Engineer: The target is an EfeO-type cupredoxin-like domain-containing protein: MKTLNRRDFGVQLGLALAAAMLLPATKARADDMDVHIDNFVFQPAELKIKVGTTVTWTNRDDIPHTVVSAGKFRSKTLDTDDKFSFTFTNAGEYKYFCSLHPHMTGMIKVE

The starting antibody Fv is: VH: QVQLVQSGAEVKKPGSSVKVSCKASGGNIRNYAIHWVRQAPGQGLEWIGRISFRTGRINYNQKFKGRATITADKSTSTAYMELSSLRSEDTAVYYCARADKLNGAPLDYWGQGTLVTVSS VL: QIQLTQSPSSLSASVGDRVTITCSASSSVQNVYWYQQKPGKAPKAWIYYTSTLQSGVPSRFSGSGSGTDYTLTISSLQPEDFATYYCQQGQSYPDTFGGGTKVEIK

This is the structural model for those sequences.
Amino acid sequence: MKTLNRRDFGVQLGLALAAAMLLPATKARADDMDVHIDNFVFQPAELKIKVGTTVTWTNRDDIPHTVVSAGKFRSKTLDTDDKFSFTFTNAGEYKYFCSLHPHMTGMIKVE
Amino acid sequence: QVQLVQSGAEVKKPGSSVKVSCKASGGNIRNYAIHWVRQAPGQGLEWIGRISFRTGRINYNQKFKGRATITADKSTSTAYMELSSLRSEDTAVYYCARADKLNGAPLDYWGQGTLVTVSS
Amino acid sequence: QIQLTQSPSSLSASVGDRVTITCSASSSVQNVYWYQQKPGKAPKAWIYYTSTLQSGVPSRFSGSGSGTDYTLTISSLQPEDFATYYCQQGQSYPDTFGGGTKVEIK
């Protein structure tokens, strides 16, 4: 049985789902959010999300960056087009920064 | 210690092209992006585009896409900006400038500027 | 595209005056950068990340702001501060500059 998280795309599940003996369809990754890193900024710099949201950072800059929230999460070094994801399971405010460029800061507000 | 030296002033006719060079010396060029910015007489600064020596990635101001071509030669540490289909409003001083990749900085070193005059 | 509106476009002040220049963005940005340009010269980087002075910039200069509203302040204007000052954002391509503020000493 194949996972759906990689799906290529254009594949829509438009077919009938008779009562399931198979695993039920669940909501796709609705509510997942993206933050882009480019020109030494996080875009958006402040993001409000609900508990359970996965945030994916993509480095669009032409120099390496990191995504670090002390005691909460720490990415590896992200070269151009590398990604880092984190799923926020607890409400709160999460300040983060690039450890290679400490003036680069961002905030995730989880409610 | 970082220097950006640009090619000399040019006088061009409408409809022609100009290619301005920007040679970088000092510092580690592999970690730089070179930006091109112009300033018409008595006017402010206008961003044309940039190129990374590290990755070769180029971004253009859409206003100039189709007319501007930005390139770089790593072996000579030289960036180029070519502007085609010149018009009188393209008369300006053209600057190259380095983005400081280590500090997320502004354009921290600027070339001396290249005056391009477009007249018939 | 994020547009930056500087105010005033020019000003004239006496040595020792406090001078404030504003830069308003059409949408929120994380930081702006400031440049000083003297006549006939290339611009010089002056303030980065909104408030951090470039090396060699006198401490009478300061920068502040957030969101859409940013300022450059000269606490006690000196004769060598006569120049045009530009703000810049680079968060979203294309990079954009404010229209400039020309500071003249009376």

How does it sit?

Analyst: Every structure and binding verdict here is a prediction from a modelled interface, not a measurement. Numbering is sequential along each chain, and residues not marked heavy or light belong to the target.

The heavy chain's CDR-H2 loop gathers around target D62. Heavy R50 forms a salt bridge with it, heavy S52 hydrogen-bonds to it, and heavy T55 rests against it. Heavy R54 pairs with D79, and heavy R57 bonds to the R60 backbone. Across the site, light Q30 meets T105, light Y49 meets H103, light G90 meets N39, and light Q91 lies along V41 and Q43.

Engineer: With that as the baseline, does T to E at heavy position 55, with Y to R at light position 93, sacrifice binding strength?

Analyst: Yes, predicted strength is sacrificed. No reliable pose emerges, so the new contacts are unknown. Glutamate may be repelled by D62, which the threonine touches, but the light mutation near D38 and N39 could also contribute.

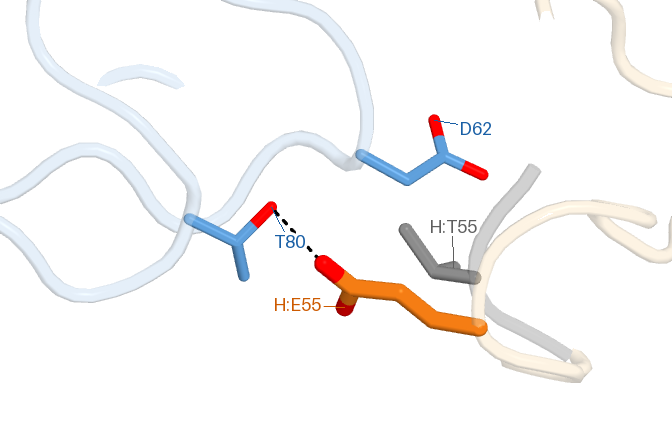
T to E at heavy position 55 beside target D62 and T80, with the old side chain gray, the new one orange and target residues blue. These views use one predicted model apiece and draw its polar contacts as dashes; only those that persist from model to model count as bonds in the text.

Engineer: Label Y to L at light position 49, with Q to D at light position 91, as gain, loss or neutral.

Analyst: A predicted loss. In the baseline, the tyrosine leans on H103 and the glutamine on V41. Smaller side chains may cover these poorly, though the variant cannot be placed with confidence.

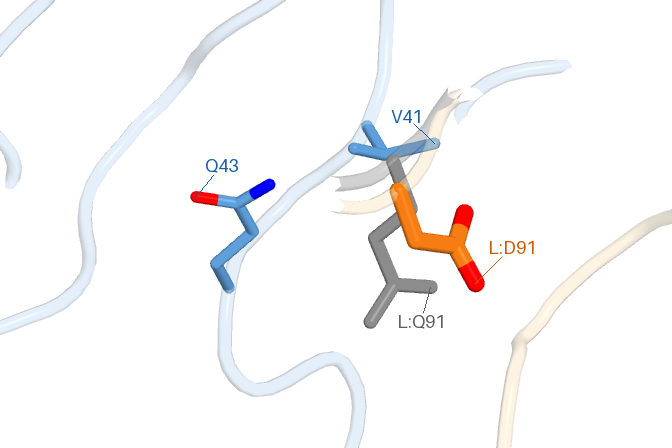
Q to D at light position 91 near target V41 and Q43, with the variant laid onto the baseline pose.

Engineer: Should A to Q at heavy position 99, with A to P at heavy position 105, go into affinity maturation?

Analyst: Yes, the pair is predicted to boost binding and becomes the baseline. Neither alanine keeps a steady contact, whereas heavy Q99 hydrogen-bonds to N39 and heavy P105 sits against F40. An amide partners an amide and a nonpolar ring meets an aromatic one, so either could help.

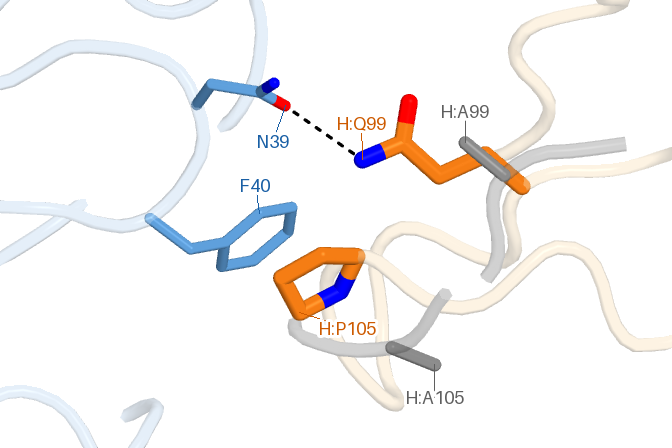
A to Q at heavy position 99 and A to P at heavy position 105, with target N39 and F40.

Engineer: True or false: Q to W at heavy position 99, with D to H at light position 95, would outperform the baseline.

Analyst: True, it is predicted to, and both carry forward. Tryptophan trades the N39 hydrogen bond for packing against N39 and F40, while light position 95 only grazes N39 either way. Heavy K101 and heavy L102 gain contacts as heavy P105 and light Y49 lose theirs. This trial cannot apportion the credit.

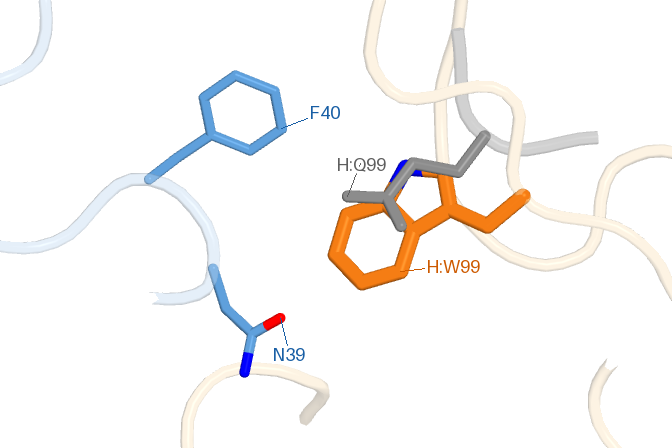
Q to W at heavy position 99, with target N39 and F40.

Engineer: Would G to S at light position 90 be preferred over the baseline?

Analyst: Yes, it is expected to bind better and joins the baseline. Both residues merely brush N39 here, so the contacts do not explain the gain.

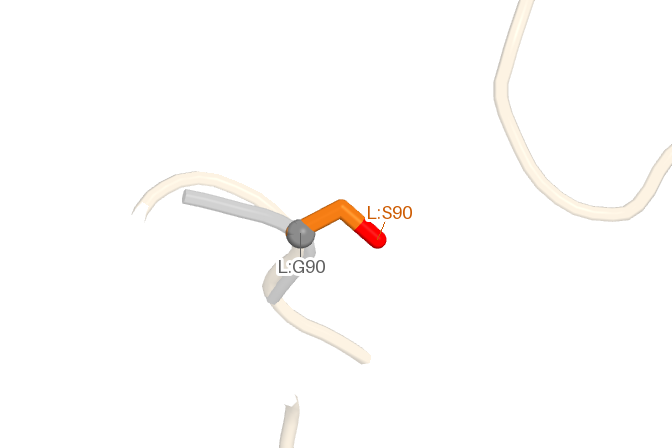
G to S at light position 90, with no target residue close enough to draw.

Engineer: Does R to L at heavy position 54, with Q to Y at light position 91, sacrifice strength?

Analyst: Yes, modelled strength falls. Leucine gives up arginine's salt bridge to D79 and its bond to the D62 backbone. Tyrosine spreads over V41, Q43 and A45 and bonds to the A45 backbone, but the bonds to N39 and Q43 go. The added packing may not repay the lost polar contacts.

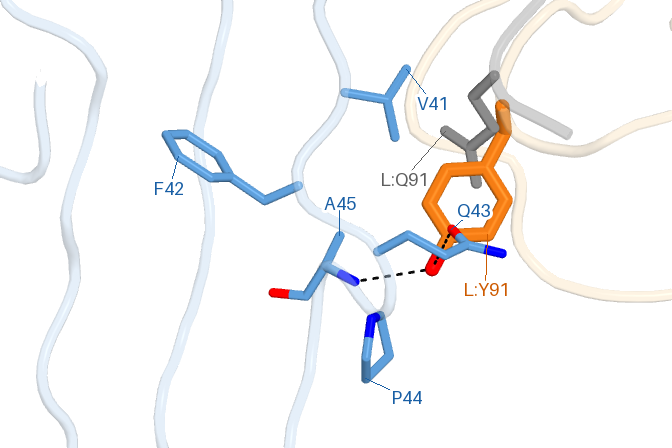
Q to Y at light position 91 beside target V41 through A45, with the old binder laid onto the new pose.

Engineer: Gain, loss or neutral: W to D at heavy position 99, with Y to L at light position 93?

Analyst: A large predicted loss, with no dependable pose. The tryptophan covers N39 and F40, and the tyrosine lies against D38. Removing both rings while adding negative charge near an acidic surface is a plausible cause.

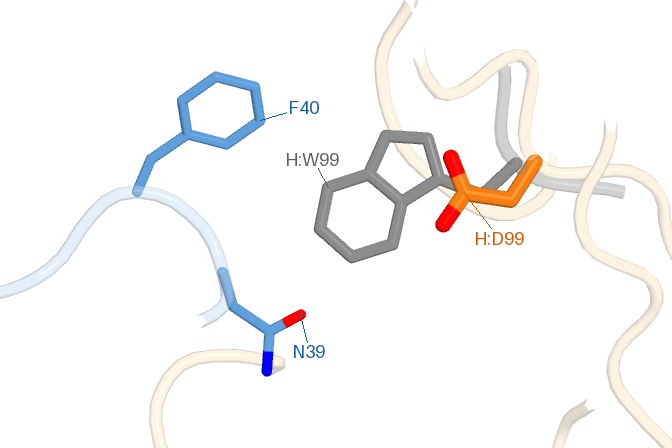
W to D at heavy position 99 near target N39 and F40, with the variant laid onto the baseline pose.

Engineer: Should S to N at heavy position 52, with K to I at heavy position 101, go forward?

Analyst: No, it is predicted to undermine binding badly. Heavy K101 forms salt bridges with D38, D61 and D62, bonds to N39 and touches F40 and I63. Isoleucine keeps only I63, and the pose shifts. The asparagine bonds to D62, but that probably cannot offset the missing charge.

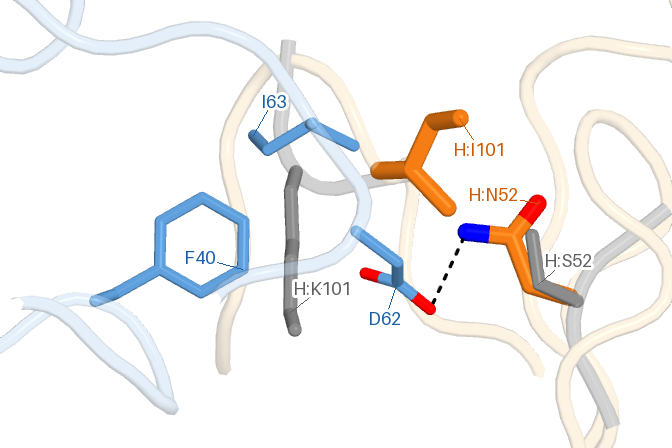
S to N at heavy position 52 and K to I at heavy position 101 near target F40, D62 and I63, with the old binder laid onto the new pose.

Engineer: True or false: W to Q at heavy position 99, alone, would outperform the baseline.

Analyst: False, they are predicted to roughly tie, so tryptophan stays. Glutamine bonds to N39 again, and heavy P105 returns to F40, apparently an even trade for the tryptophan's packing. This suggests that the earlier paired gain owes more to light position 95.

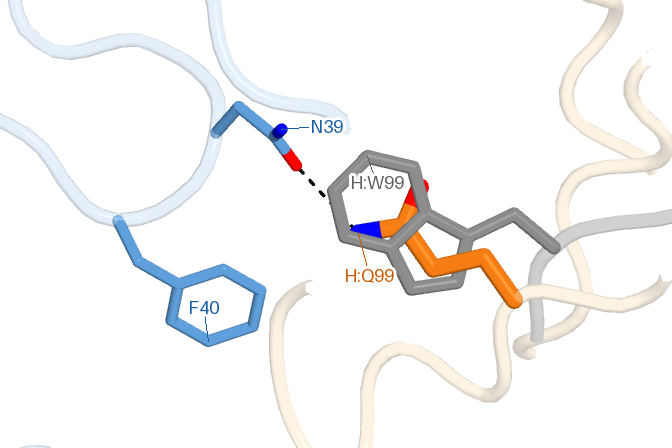
W to Q at heavy position 99, with target N39 and F40.

Engineer: Would L to M at heavy position 102, with H to N at light position 95, be preferred?

Analyst: No, computed binding is about the same, and the baseline stands. Methionine keeps leucine's hydrophobic contact with I63. Asparagine loses histidine's faint touch on N39, while light S90 and light Y93 pick up hydrogen bonds there.

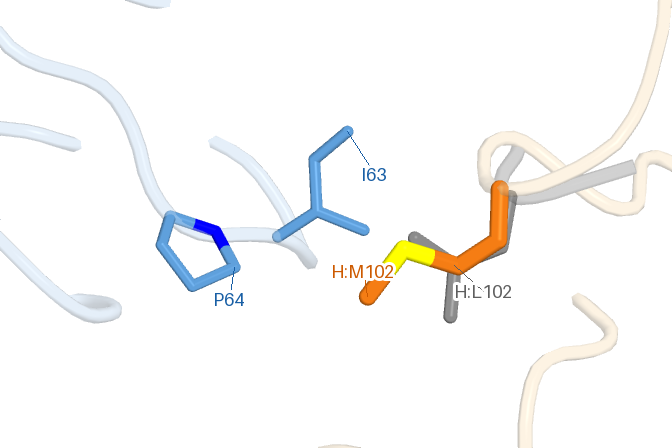
L to M at heavy position 102, with target I63 and P64.

Engineer: Does K to P at heavy position 101, with Q to N at light position 30, sacrifice strength?

Analyst: Yes, predicted strength drops sharply, and the pose is uncertain. Proline cannot make lysine's salt bridges and may distort the loop. The shorter asparagine might also miss V41, which light Q30 touches.

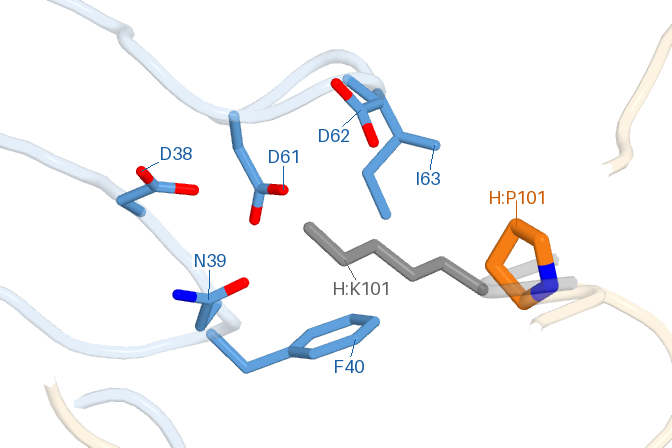
K to P at heavy position 101 near target D38 through F40 and D61 through I63, with the variant laid onto the baseline pose.

Engineer: How would you label R to H at heavy position 57, with S to G at light position 90?

Analyst: A large predicted loss. The arginine lies against R60 and bonds to its backbone despite their like charges, whereas histidine makes no lasting contact. Glycine still skims N39 but reverses an earlier gain, so both mutations may cost something.

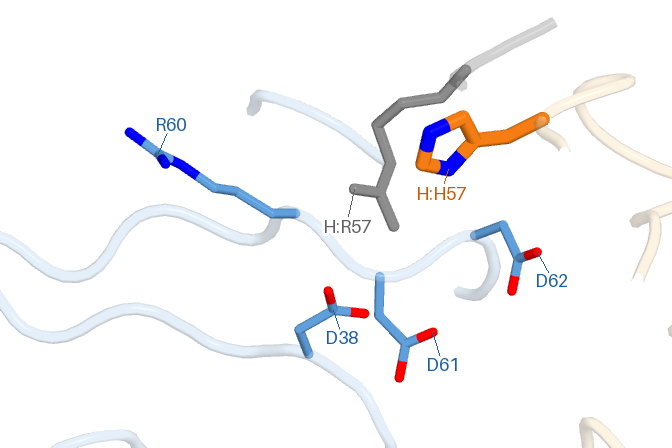
R to H at heavy position 57, with target D38, R60, D61 and D62.

Engineer: Should S to K at light position 90 go into affinity maturation?

Analyst: No, it is expected to weaken binding greatly. Its backbone gains a bond to N39, as does light H95, while light Q91 loses its own. These contacts do not explain the drop. Since glycine and serine both fare better, the position may not tolerate bulk or charge.

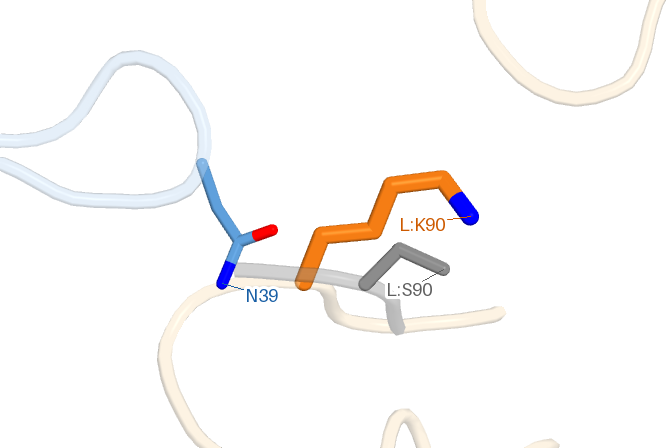
S to K at light position 90, with target N39.

Engineer: True or false: W to Q at heavy position 99, with H to L at light position 95, would outperform the baseline.

Analyst: True, predicted binding improves, and this becomes the baseline. Heavy Q99 bonds to N39 and heavy P105 regains F40, but glutamine alone gives a tie, so the gain points to leucine. Like histidine, it hardly reaches N39. It may fit better within the antibody, though the contacts do not show why.

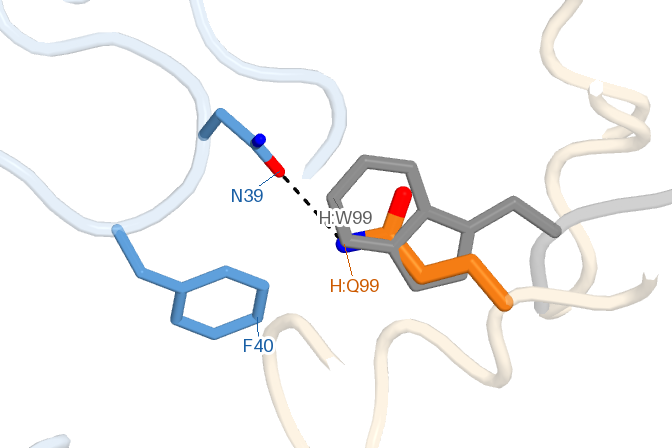
W to Q at heavy position 99, beside target N39 and F40.

Engineer: Would Q to L at light position 30 be preferred?

Analyst: No, the baseline is predicted to bind better. Glutamine hydrogen-bonds to the side chain and backbone of T105. Leucine has no polar group to do so and only grazes it, which likely explains the loss.

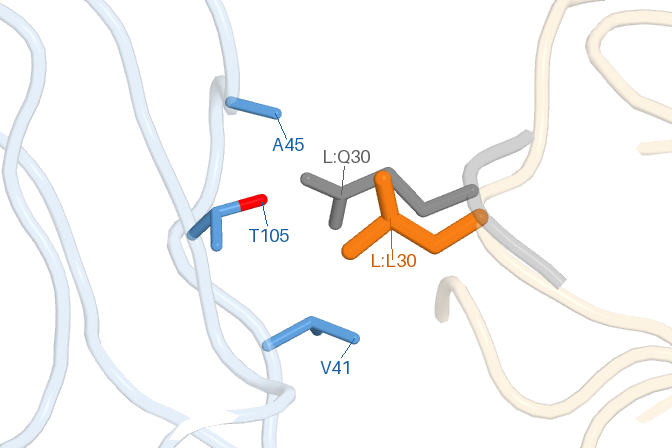
Q to L at light position 30, with target V41, A45 and T105.

Engineer: Does R to D at heavy position 57, with K to Y at heavy position 101, sacrifice strength?

Analyst: Yes, the predicted sacrifice is large. Aspartate loses the R60 backbone bond and puts negative charge beside D62. Tyrosine keeps lysine's packing against F40, D62 and I63 and adds hydrogen bonds, but the salt bridges to D61 and D62 vanish. Both mutations appear to worsen the charge match.

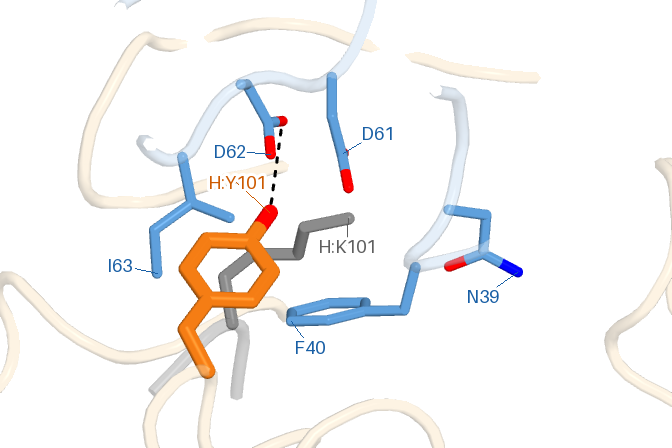
K to Y at heavy position 101, with target N39, F40, D61, D62 and I63.

Engineer: Label A to K at heavy position 33 as gain, loss or neutral.

Analyst: A large predicted loss. Alanine scarcely meets D62, while lysine forms salt bridges with D61 and D62. However, heavy K101 loses its hold on D61 and F40. The new lysine may crowd a site that is already served.

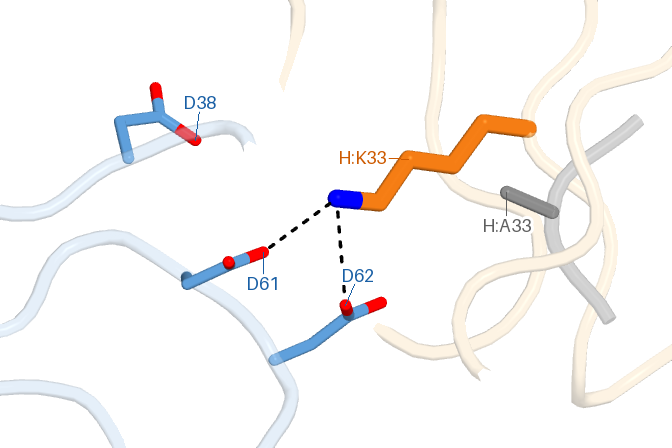
A to K at heavy position 33, with target D38, D61 and D62.

Engineer: Which design ranks best overall?

Analyst: The one with A to Q at heavy position 99, A to P at heavy position 105, G to S at light position 90 and D to L at light position 95. Its interface is confidently modelled, and it is predicted to bind far better than the start: VH: QVQLVQSGAEVKKPGSSVKVSCKASGGNIRNYAIHWVRQAPGQGLEWIGRISFRTGRINYNQKFKGRATITADKSTSTAYMELSSLRSEDTAVYYCARQDKLNGPPLDYWGQGTLVTVSS VL: QIQLTQSPSSLSASVGDRVTITCSASSSVQNVYWYQQKPGKAPKAWIYYTSTLQSGVPSRFSGSGSGTDYTLTISSLQPEDFATYYCQQSQSYPLTFGGGTKVEIK

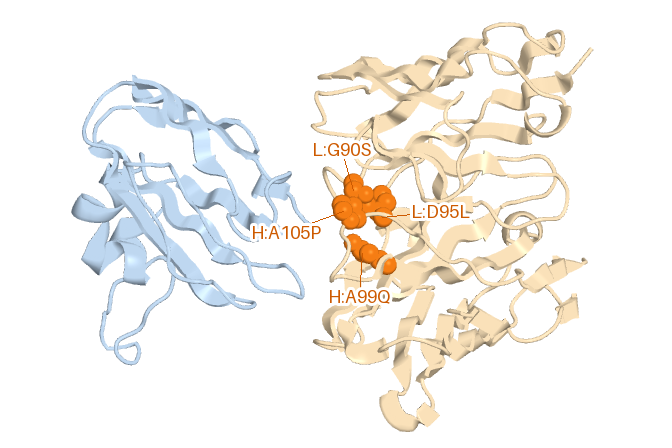
The whole final complex, with the target pale blue, the binder pale orange and side chains that differ from the start as orange spheres.

Engineer: What does this target want from a binder?

Analyst: The predictions favor well-placed positive charge against its acidic loops: heavy K101 at D61 and D62, heavy R50 at D62 and heavy R54 at D79, with heavy R57 reaching the R60 backbone. Small polar side chains at heavy positions 52 and 55 complete the setting around D62.

Around N39 and F40, they favor glutamine or tryptophan at heavy position 99, alongside heavy P105. Leucine or methionine serves at heavy position 102. On the light chain, they favor glutamine at position 30 for T105, serine at 90 and leucine at 95, with light Y49, light Q91 and light Y93 retained.

They argue against acidic side chains near the target's aspartates, replacing heavy K101 with an uncharged residue, and putting lysine at heavy position 33 or light position 90, even when it makes new contacts.